Fitting a nanobody to an acidic face of a Streptomyces SMI1-KNR4 protein

How does a binder grip a surface crowded with glutamate and aspartate? Carboxylates are comfortable in water and costly to bury without polar partners, while the hydrophobic side chains scattered among them call for a close, nonpolar fit. That is the problem posed by this site on an SMI1-KNR4 cell-wall protein from an unclassified Streptomyces.

The target sequence, possibly one domain of the protein: MTDWADAISRMVAAQRQVHGIDHEHLWRHEQPAPPTSRELLGLVETRRGITLDSQYAEFLVHADGWPAFMQDVDLFGTSDLLGEPFDEAVQLLSTLEPEVVDASALDVASLIPIGASRTDIDLFVMPQADGSAPTPVIWLAGLEVERYVSFEEFFQAMIEENLSEAADLRERQ

The starting binder, a 113-residue nanobody: QVQLVESGGGLVQPGRSLRLSCAASGYSGSFLYMAWYRQAPGKQRELVASILLSGRTKYADSVKGRFTISRDNGKNTVYLQMNSLKPEDTAVYYCNVGGPRYWGQGTQVTVSS

Predicted complex (target, then binder):
């Protein structure tokens, strides 16, 4: 069982380091959104005909999305999943080259976008959950950049990327 | 406008080493990832190595143990140290940063006796 309150607190702390030194305002600085309900998650699943990964769904009960989760990449909440950001991400997925789809063994029709860049083509996607094992998070940017074995591993890795951003900004000054 | 400049390619004998570098300009932040791809004549472009902002790396199986990717985030520069070069490594090597929107012009590496 992931302690999401602790994980969120650690990400907030990592982003506070970035914010405190991003004097040129390269990145947006946003708070995690307030929690969603299990009822609203059920509505998302029904309206989209999907099954959300259990770790991602549990995170949403603690924070219903996170704009600027990493640089200009948003982590989707229920309003994004029901709205235009999801539709735009699905459309972007349809542009993947067949060679990329084959090389990463993707079933594009079953991929659920859970995050997207506002200014570039980065996507975080998860295959449709079947309840038998953790669903990977796949980072796509025209091709597979990285793959994380679970949403929890992905979240922890993004904390490390935010800390690295802070270190880099500090070095440039 | 982001510009990528690769350097360090050339003609070398098998077993020798080369170091590629790629400097990105026109961008004031850090790229979440930087990568090297290569394309041999008549073949598809393939990933050689990638490195994330945190330093996490990924390598093609064919180059593991021989090639090392690194980055200098302060200079927005990515490097590829290529040791124990083989004729099969002959290709144009491309620098890539971010999504596929930012590609270098490529630098030729030729490994032959």
């Amino acid at each position: 069982m992931t302690d999401w309150a602790d994980a969120i607190s650690r990400m907030v702390a990592a982003q506070r380091q970035v914010h405190g030194i991003d004097h040129e305002h390269l990145w947006r600085h946003e708070q995690p959104a307030p929690p969603t309900s299990r009822e609203l998650l059920g509505l998302v699943e029904t309206r989209r005909g999907i099954t959300l990964d259990s770790q991602y769904a549990e995170f949403l009960v603690h924070a219903d999305g996170w704009p600027a989760f990493m640089q200009d990449v948003d982590l989707f909440g229920t309003s994004d999943l029901l709205g235009e950001p999801f539709d735009e991400a699905v459309q972007l997925l349809s542009t993947l080259e067949p060679e990329v789809v084959d090389a990463s063994a993707l079933d594009v029709a079953s991929l659920i976008p859970i995050g997207a860049s506002r200014t570039d083509i980065d996507l975080f996607v998860m295959p449709q959950a079947d309840g038998s094992a953790p669903t990977p998070v796949i980072w796509l940017a025209g091709l597979e950049v990285e793959r994380y074995v679970s949403f929890e591993e992905f979240f922890q890795a993004m904390i490390e990327e935010n800390l690295s951003e802070a270190a880099d900004l500090r070095e440039r000054q | 406008q982001v510009q990528l400049v690769e350097s360090g390619g050339g003609l070398v004998q098998p077993g020798r080493s080369l170091r590629l570098s790629c400097a990105a300009s026109g961008y004031s932040g850090s790229f979440l990832y930087m990568a090297w791809y290569r394309q041999a004549p008549g073949k598809q472009r393939e990933l050689v190595a990638s490195i994330l902002l945190s330093g996490r790396t990924k390598y093609a199986d064919s180059v593991k143990g021989r090639f090392t990717i690194s980055r200098d985030n302060g200079k927005n520069t990515v490097y590829l140290q290529m040791n124990s070069l083989k004729p099969e490594d002959t290709a144009v090597y491309y620098c890539n940063v971010g999504g596929p929107r930012y590609w270098g012009q490529g630098t030729q590496v030729t490994v032959s006796s």

All structures and binding changes here come from computation, not experiment. Numbering runs sequentially along each chain, without an antibody scheme. Each trial mutates the binder in the best design so far and is compared with that design.

1. Problem: What does S28A do in CDR1? Solution: It is computed to be favorable, and is carried forward. Serine only grazes the target's E24, L26 and R172, whereas alanine makes a backbone hydrogen bond to R172. The methyl group cannot form that bond, so the benefit may come from how the loop settles.

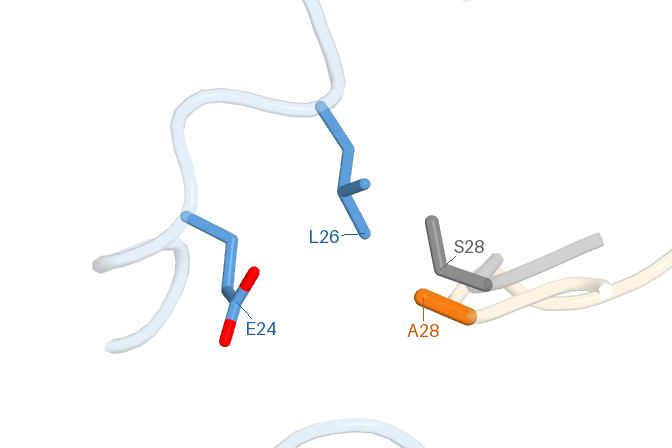
S28A near the target's E24 and L26, with the old side chain gray, the new one orange and target residues blue. In every panel, a dashed line is a polar contact in that particular model; a bond that most other predictions lack is treated as absent in the text.

2. Problem: How does L53P fare in CDR2? Solution: The computed effect is strongly unfavorable. Leucine rests against the target's helical S164 and E165 and hydrogen-bonds to E161 through its backbone. The variant has no reliable pose, perhaps because proline restricts the backbone and removes its NH donor.

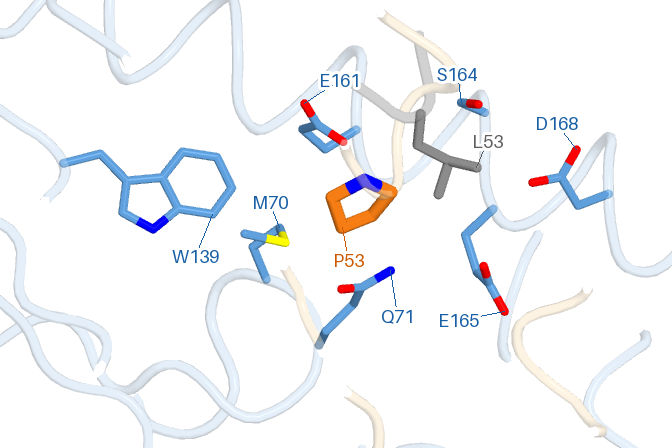
L53P with the target's E161, S164 and E165.

3. Problem: What happens with R101K in CDR3? Solution: This mutation is computed to be unfavorable. Arginine makes a backbone hydrogen bond to the target's D120 and lies against I121. Lysine only leans on D120, although the binder's S30 gains a hydrogen bond to R172. Positive charge alone seems insufficient here.

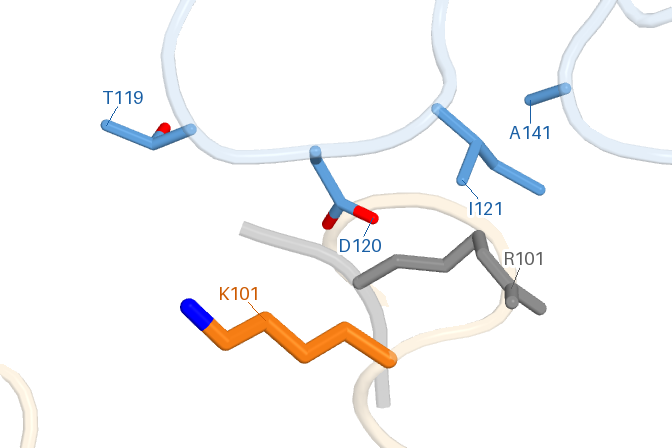
R101K beside the target's D120 and I121.

4. Problem: What about L53H in CDR2? Solution: It is computed to be very unfavorable. No dependable pose emerges, though histidine retains a backbone NH. Its flat, polar ring may be a poor substitute for leucine against the target's S164 and E165.

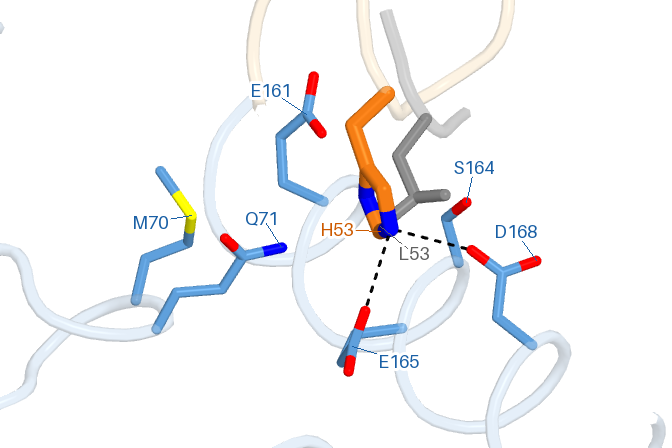
L53H near the target's E161, S164 and E165.

5. Problem: Where does Y33P, in CDR1, lead? Solution: The computed result is highly unfavorable. Tyrosine covers the target's W139 and V145, hydrophobic residues on its strands, and the variant cannot be placed with confidence. Losing the aromatic surface and constraining the backbone could both contribute.

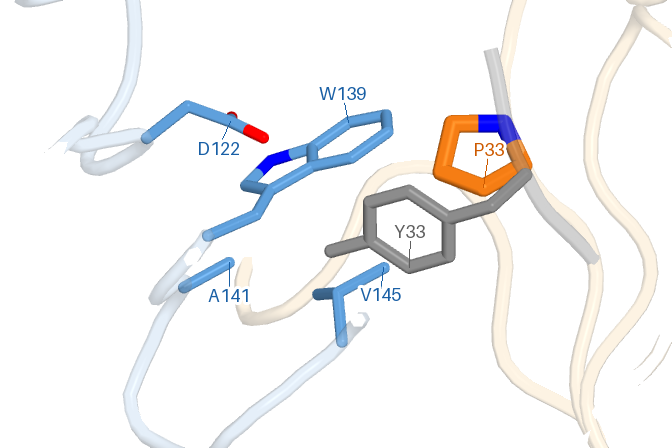
Y33P, with the variant laid onto the earlier design's pose, near the target's W139 and V145.

6. Problem: What follows from L53G in CDR2? Solution: Glycine is computed to be strongly unfavorable, and leaves the pose uncertain. With proline and histidine faring similarly, the likely common cause is the loss of leucine's fit against the target's S164 and E165.

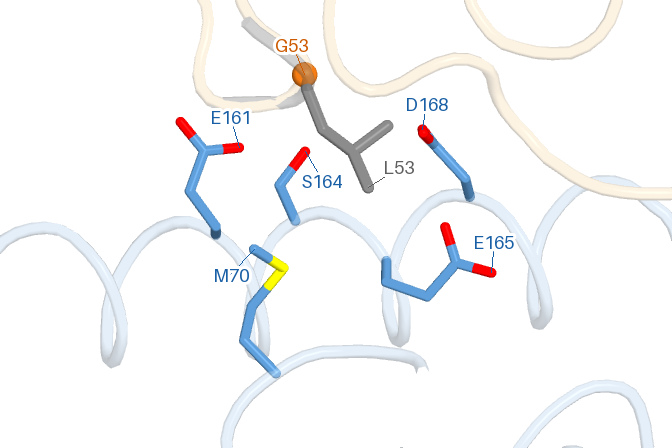
L53G alongside the target's E161, S164 and E165.

7. Problem: How does L32P affect CDR1? Solution: It is computed to be unfavorable by a wide margin. Leucine nestles against the target's M70, Q71 and W139, a largely nonpolar patch suited to its side chain. Proline gives no trustworthy pose, so lost packing cannot be separated from a distorted loop.

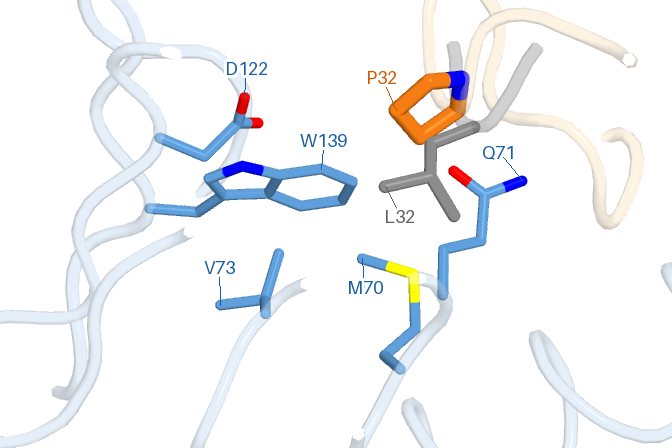
L32P with the target's M70, Q71 and W139.

8. Problem: What does G29F bring to CDR1? Solution: A large unfavorable change is computed. Glycine hydrogen-bonds through its backbone to the target's R172. The variant's placement is unresolved, but a bulky ring may be hard to accommodate so close to the target.

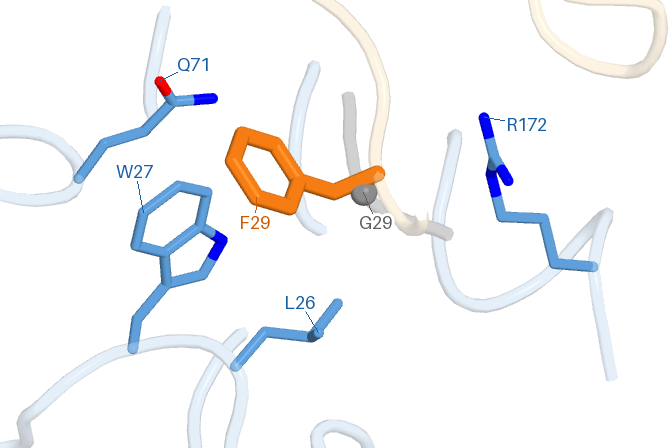
G29F near the target's L26, W27 and R172.

9. Problem: How does S54V play out in CDR2? Solution: Valine is computed to be very unfavorable. Serine touches the target's E160 and hydrogen-bonds to E161 through both backbone and side chain. The variant has no convincing pose, plausibly because valine puts a branched hydrocarbon where a hydroxyl partnered the carboxylate.

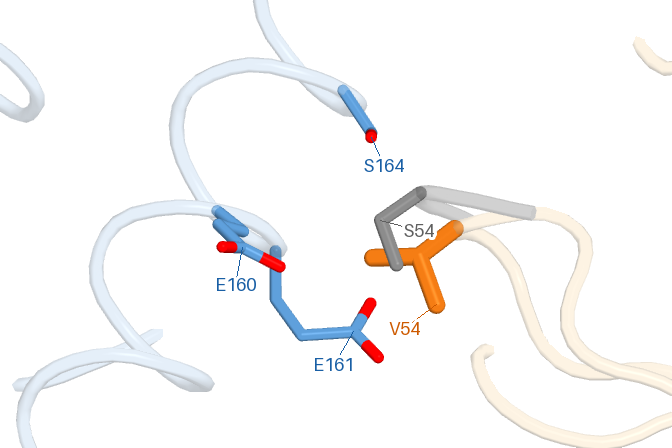
S54V beside the target's E160 and E161.

10. Problem: What is the effect of R101N in CDR3? Solution: It is computed to be strongly unfavorable. Arginine's contacts with the target's D120 and I121 dwindle to a faint touch, and the binder's R56 loses its salt bridge to E153. Shorter and neutral, asparagine probably lacks both the reach and the charge for this acidic loop.

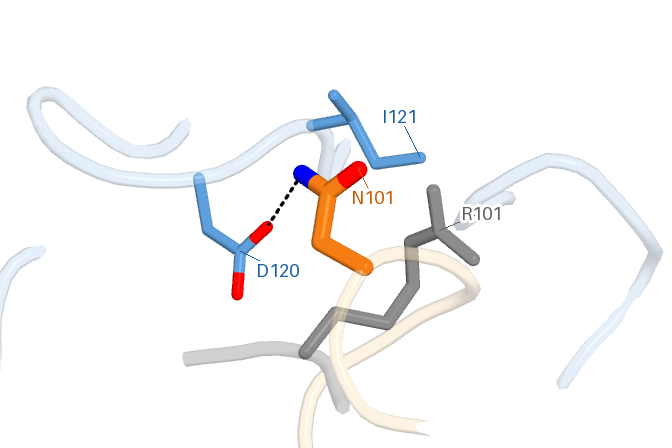
R101N, with the old binder laid onto the new pose, near the target's D120 and I121.

11. Problem: What comes of L52I in CDR2? Solution: The computed change is highly unfavorable. Both isomers contact the target's W139 and E161, so the local contacts do not explain it. Elsewhere, the binder's Y33 trades W139 for L143, its Q44 leaves E99, and its P100 gains packing on I121 and G142. Branching nearer the backbone may shift how the nanobody sits.

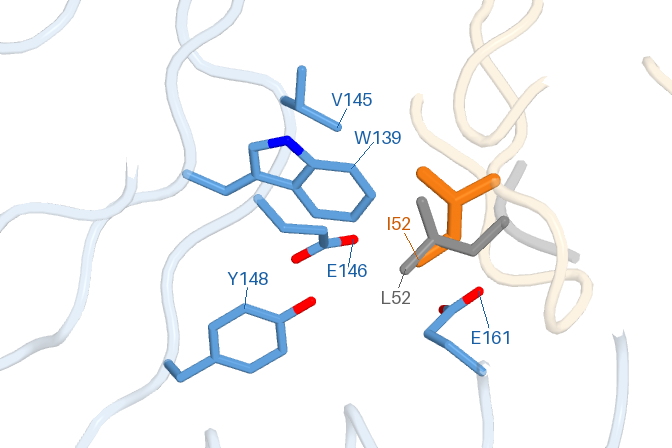
L52I with the target's W139, E146 and E161.

12. Problem: How does P100D fare in CDR3? Solution: It is computed to be strongly favorable, and joins S28A in the best design so far. Proline scarcely reaches the target's D120. Aspartate lies against G142 and L143 and forms a backbone-to-backbone hydrogen bond with A141, plausibly using the NH that proline lacks. The binder's Y33 moves from W139 to L143, L52 gains contact with E146, and R101 with D120. Hydrogen bonds from the binder's G29 to R172 and Q44 to E99 are lost.

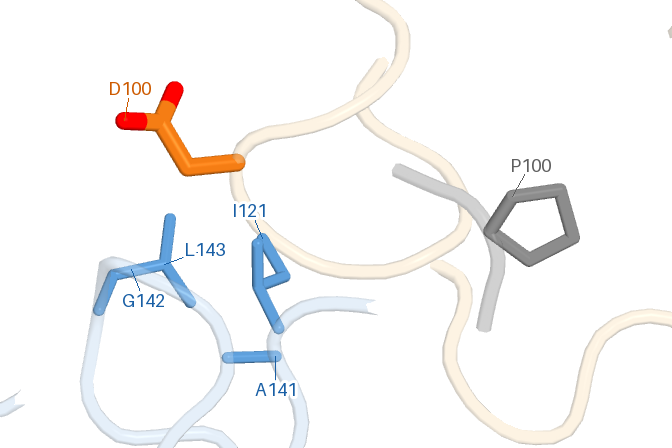
P100D, with the old binder laid onto the new pose, near the target's A141, G142 and L143.

13. Problem: What does R101S do in this CDR3? Solution: Serine is computed to be unfavorable. Arginine now forms salt bridges with the target's D120 and D122 and packs against I121, while serine offers just a hydrogen bond to D120. The binder's Y33 and L52 also lose L143 and E146, respectively, though its G74 gains a backbone bond to D168. Arginine's long, charged side chain appears better matched to the neighboring aspartates.

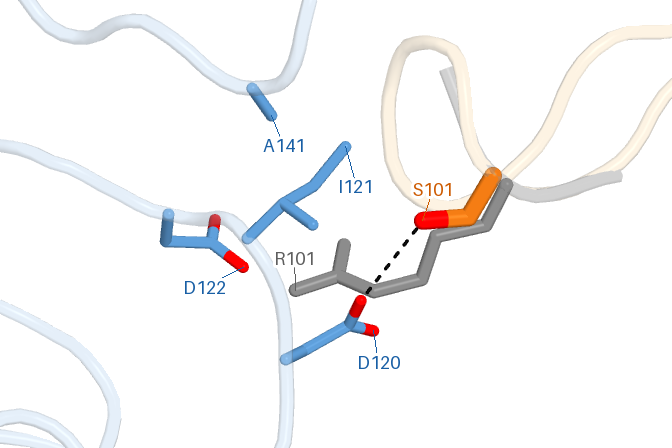
R101S beside the target's D120, I121 and D122.

14. Problem: What about D100Y in CDR3? Solution: The mutation is computed to be unfavorable. Tyrosine keeps the backbone bond to the target's A141 and the packing on G142 and L143, and even reaches E97. However, the binder's R101 loses its salt bridge to D122, suggesting that position 100 also helps position its neighbor.

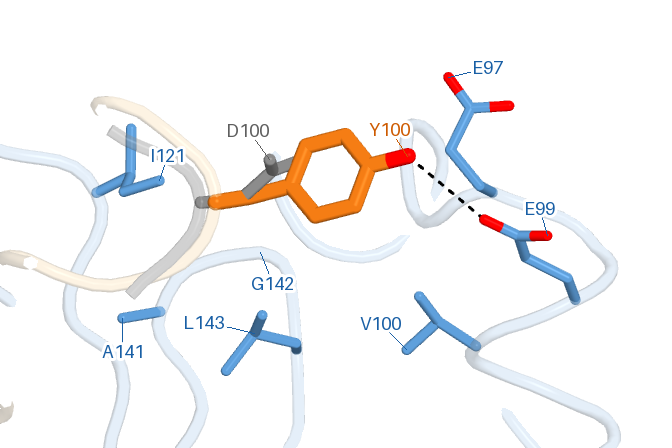
D100Y with the target's E97, A141, G142 and L143.

15. Problem: Where does G99M take CDR3? Solution: Its computed effect is very unfavorable. Glycine brushes the target's A141 and L143, while methionine only skims D120 and D122. The binder's L32 swaps Q71 for E161, its Y33 loses L143, and its L52 loses E146. The added bulk seems to displace the binder without making a substantial contact of its own.

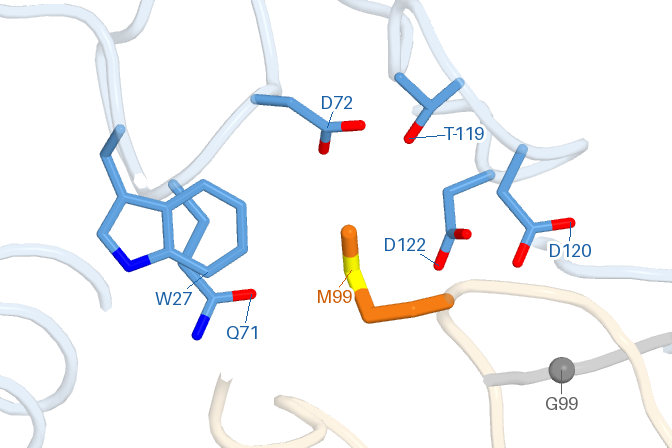
G99M, with the old binder laid onto the new pose, near the target's D120 and D122.

16. Problem: What happens with G29S in CDR1? Solution: It is computed to be roughly neutral, and is not kept. Glycine by now only grazes the target's L26 and R172, and serine adds equally faint contact with W27 and E165. There seems to be room for a small side chain, but little for it to do.

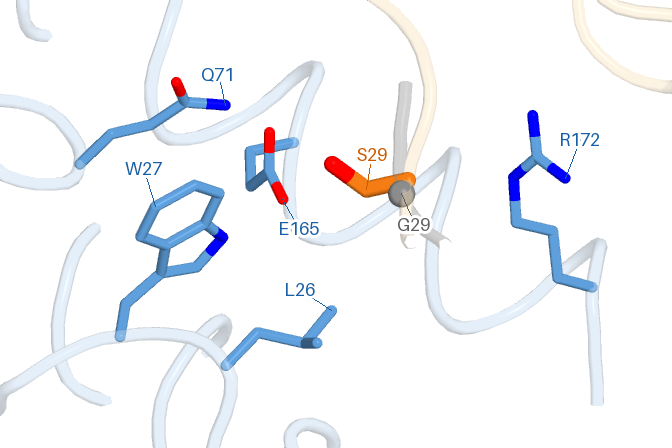
G29S near the target's L26, W27, E165 and R172.

17. Problem: How does S54G affect CDR2? Solution: The computed outcome is strongly unfavorable. The backbone hydrogen bond to the target's E161 survives, but the side-chain bond and the packing on E160 and E161 disappear. A new backbone bond from the binder's G74 to D168 does not compensate. Taken with S54V, this points to the importance of serine's hydroxyl.

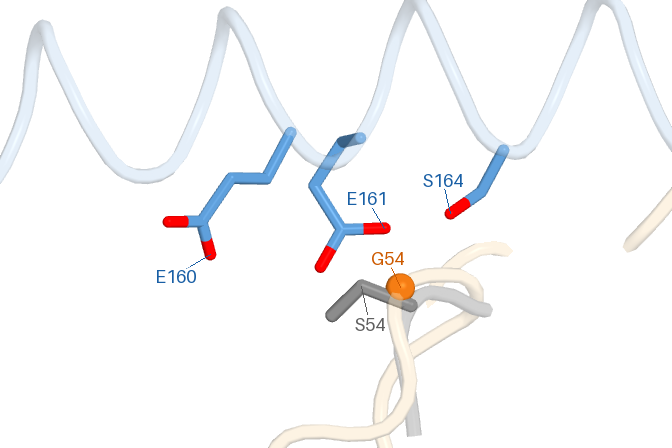
S54G beside the target's E160 and E161.

The best design overall carries S28A and P100D. It is predicted to bind much better than the starting nanobody, with a confidently modelled interface.

Its sequence: QVQLVESGGGLVQPGRSLRLSCAASGYAGSFLYMAWYRQAPGKQRELVASILLSGRTKYADSVKGRFTISRDNGKNTVYLQMNSLKPEDTAVYYCNVGGDRYWGQGTQVTVSS

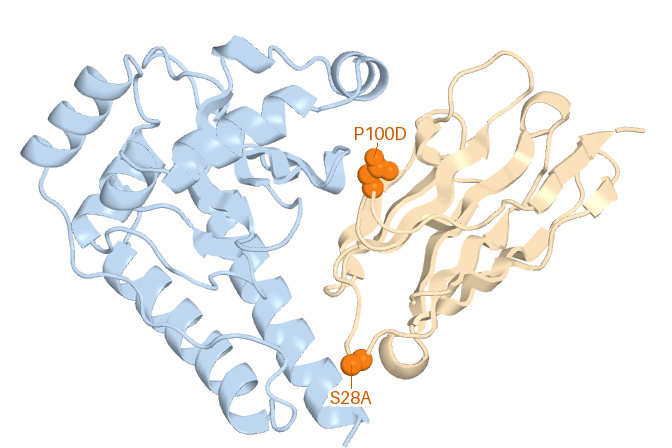
The final complex, with the target pale blue, the binder pale orange and side chains that differ from the start as orange spheres.

So what does this target want? The predictions favor hydrophobic cover combined with well-placed polar partners. The binder's L32 and L52 meet the target's W139, its Y33 covers L143 and V145, and its L53 rests on the helix at S164 and E165. Binder position 54 favors serine, with its hydroxyl on E161, and position 101 favors arginine for D120 and D122. The binder's R56 and K58 pair with E146 and E144, and its S30 bonds to D168 and R172, though none was varied.

The predictions also favor alanine at binder position 28 and aspartate at 100, where the backbone meets the target's A141. They argue against proline at 32, 33, 53 and 100, and against bulky side chains at 29 and 99. Even conservative swaps deserve caution, since isoleucine at 52 and lysine at 101 are both computed to be unfavorable.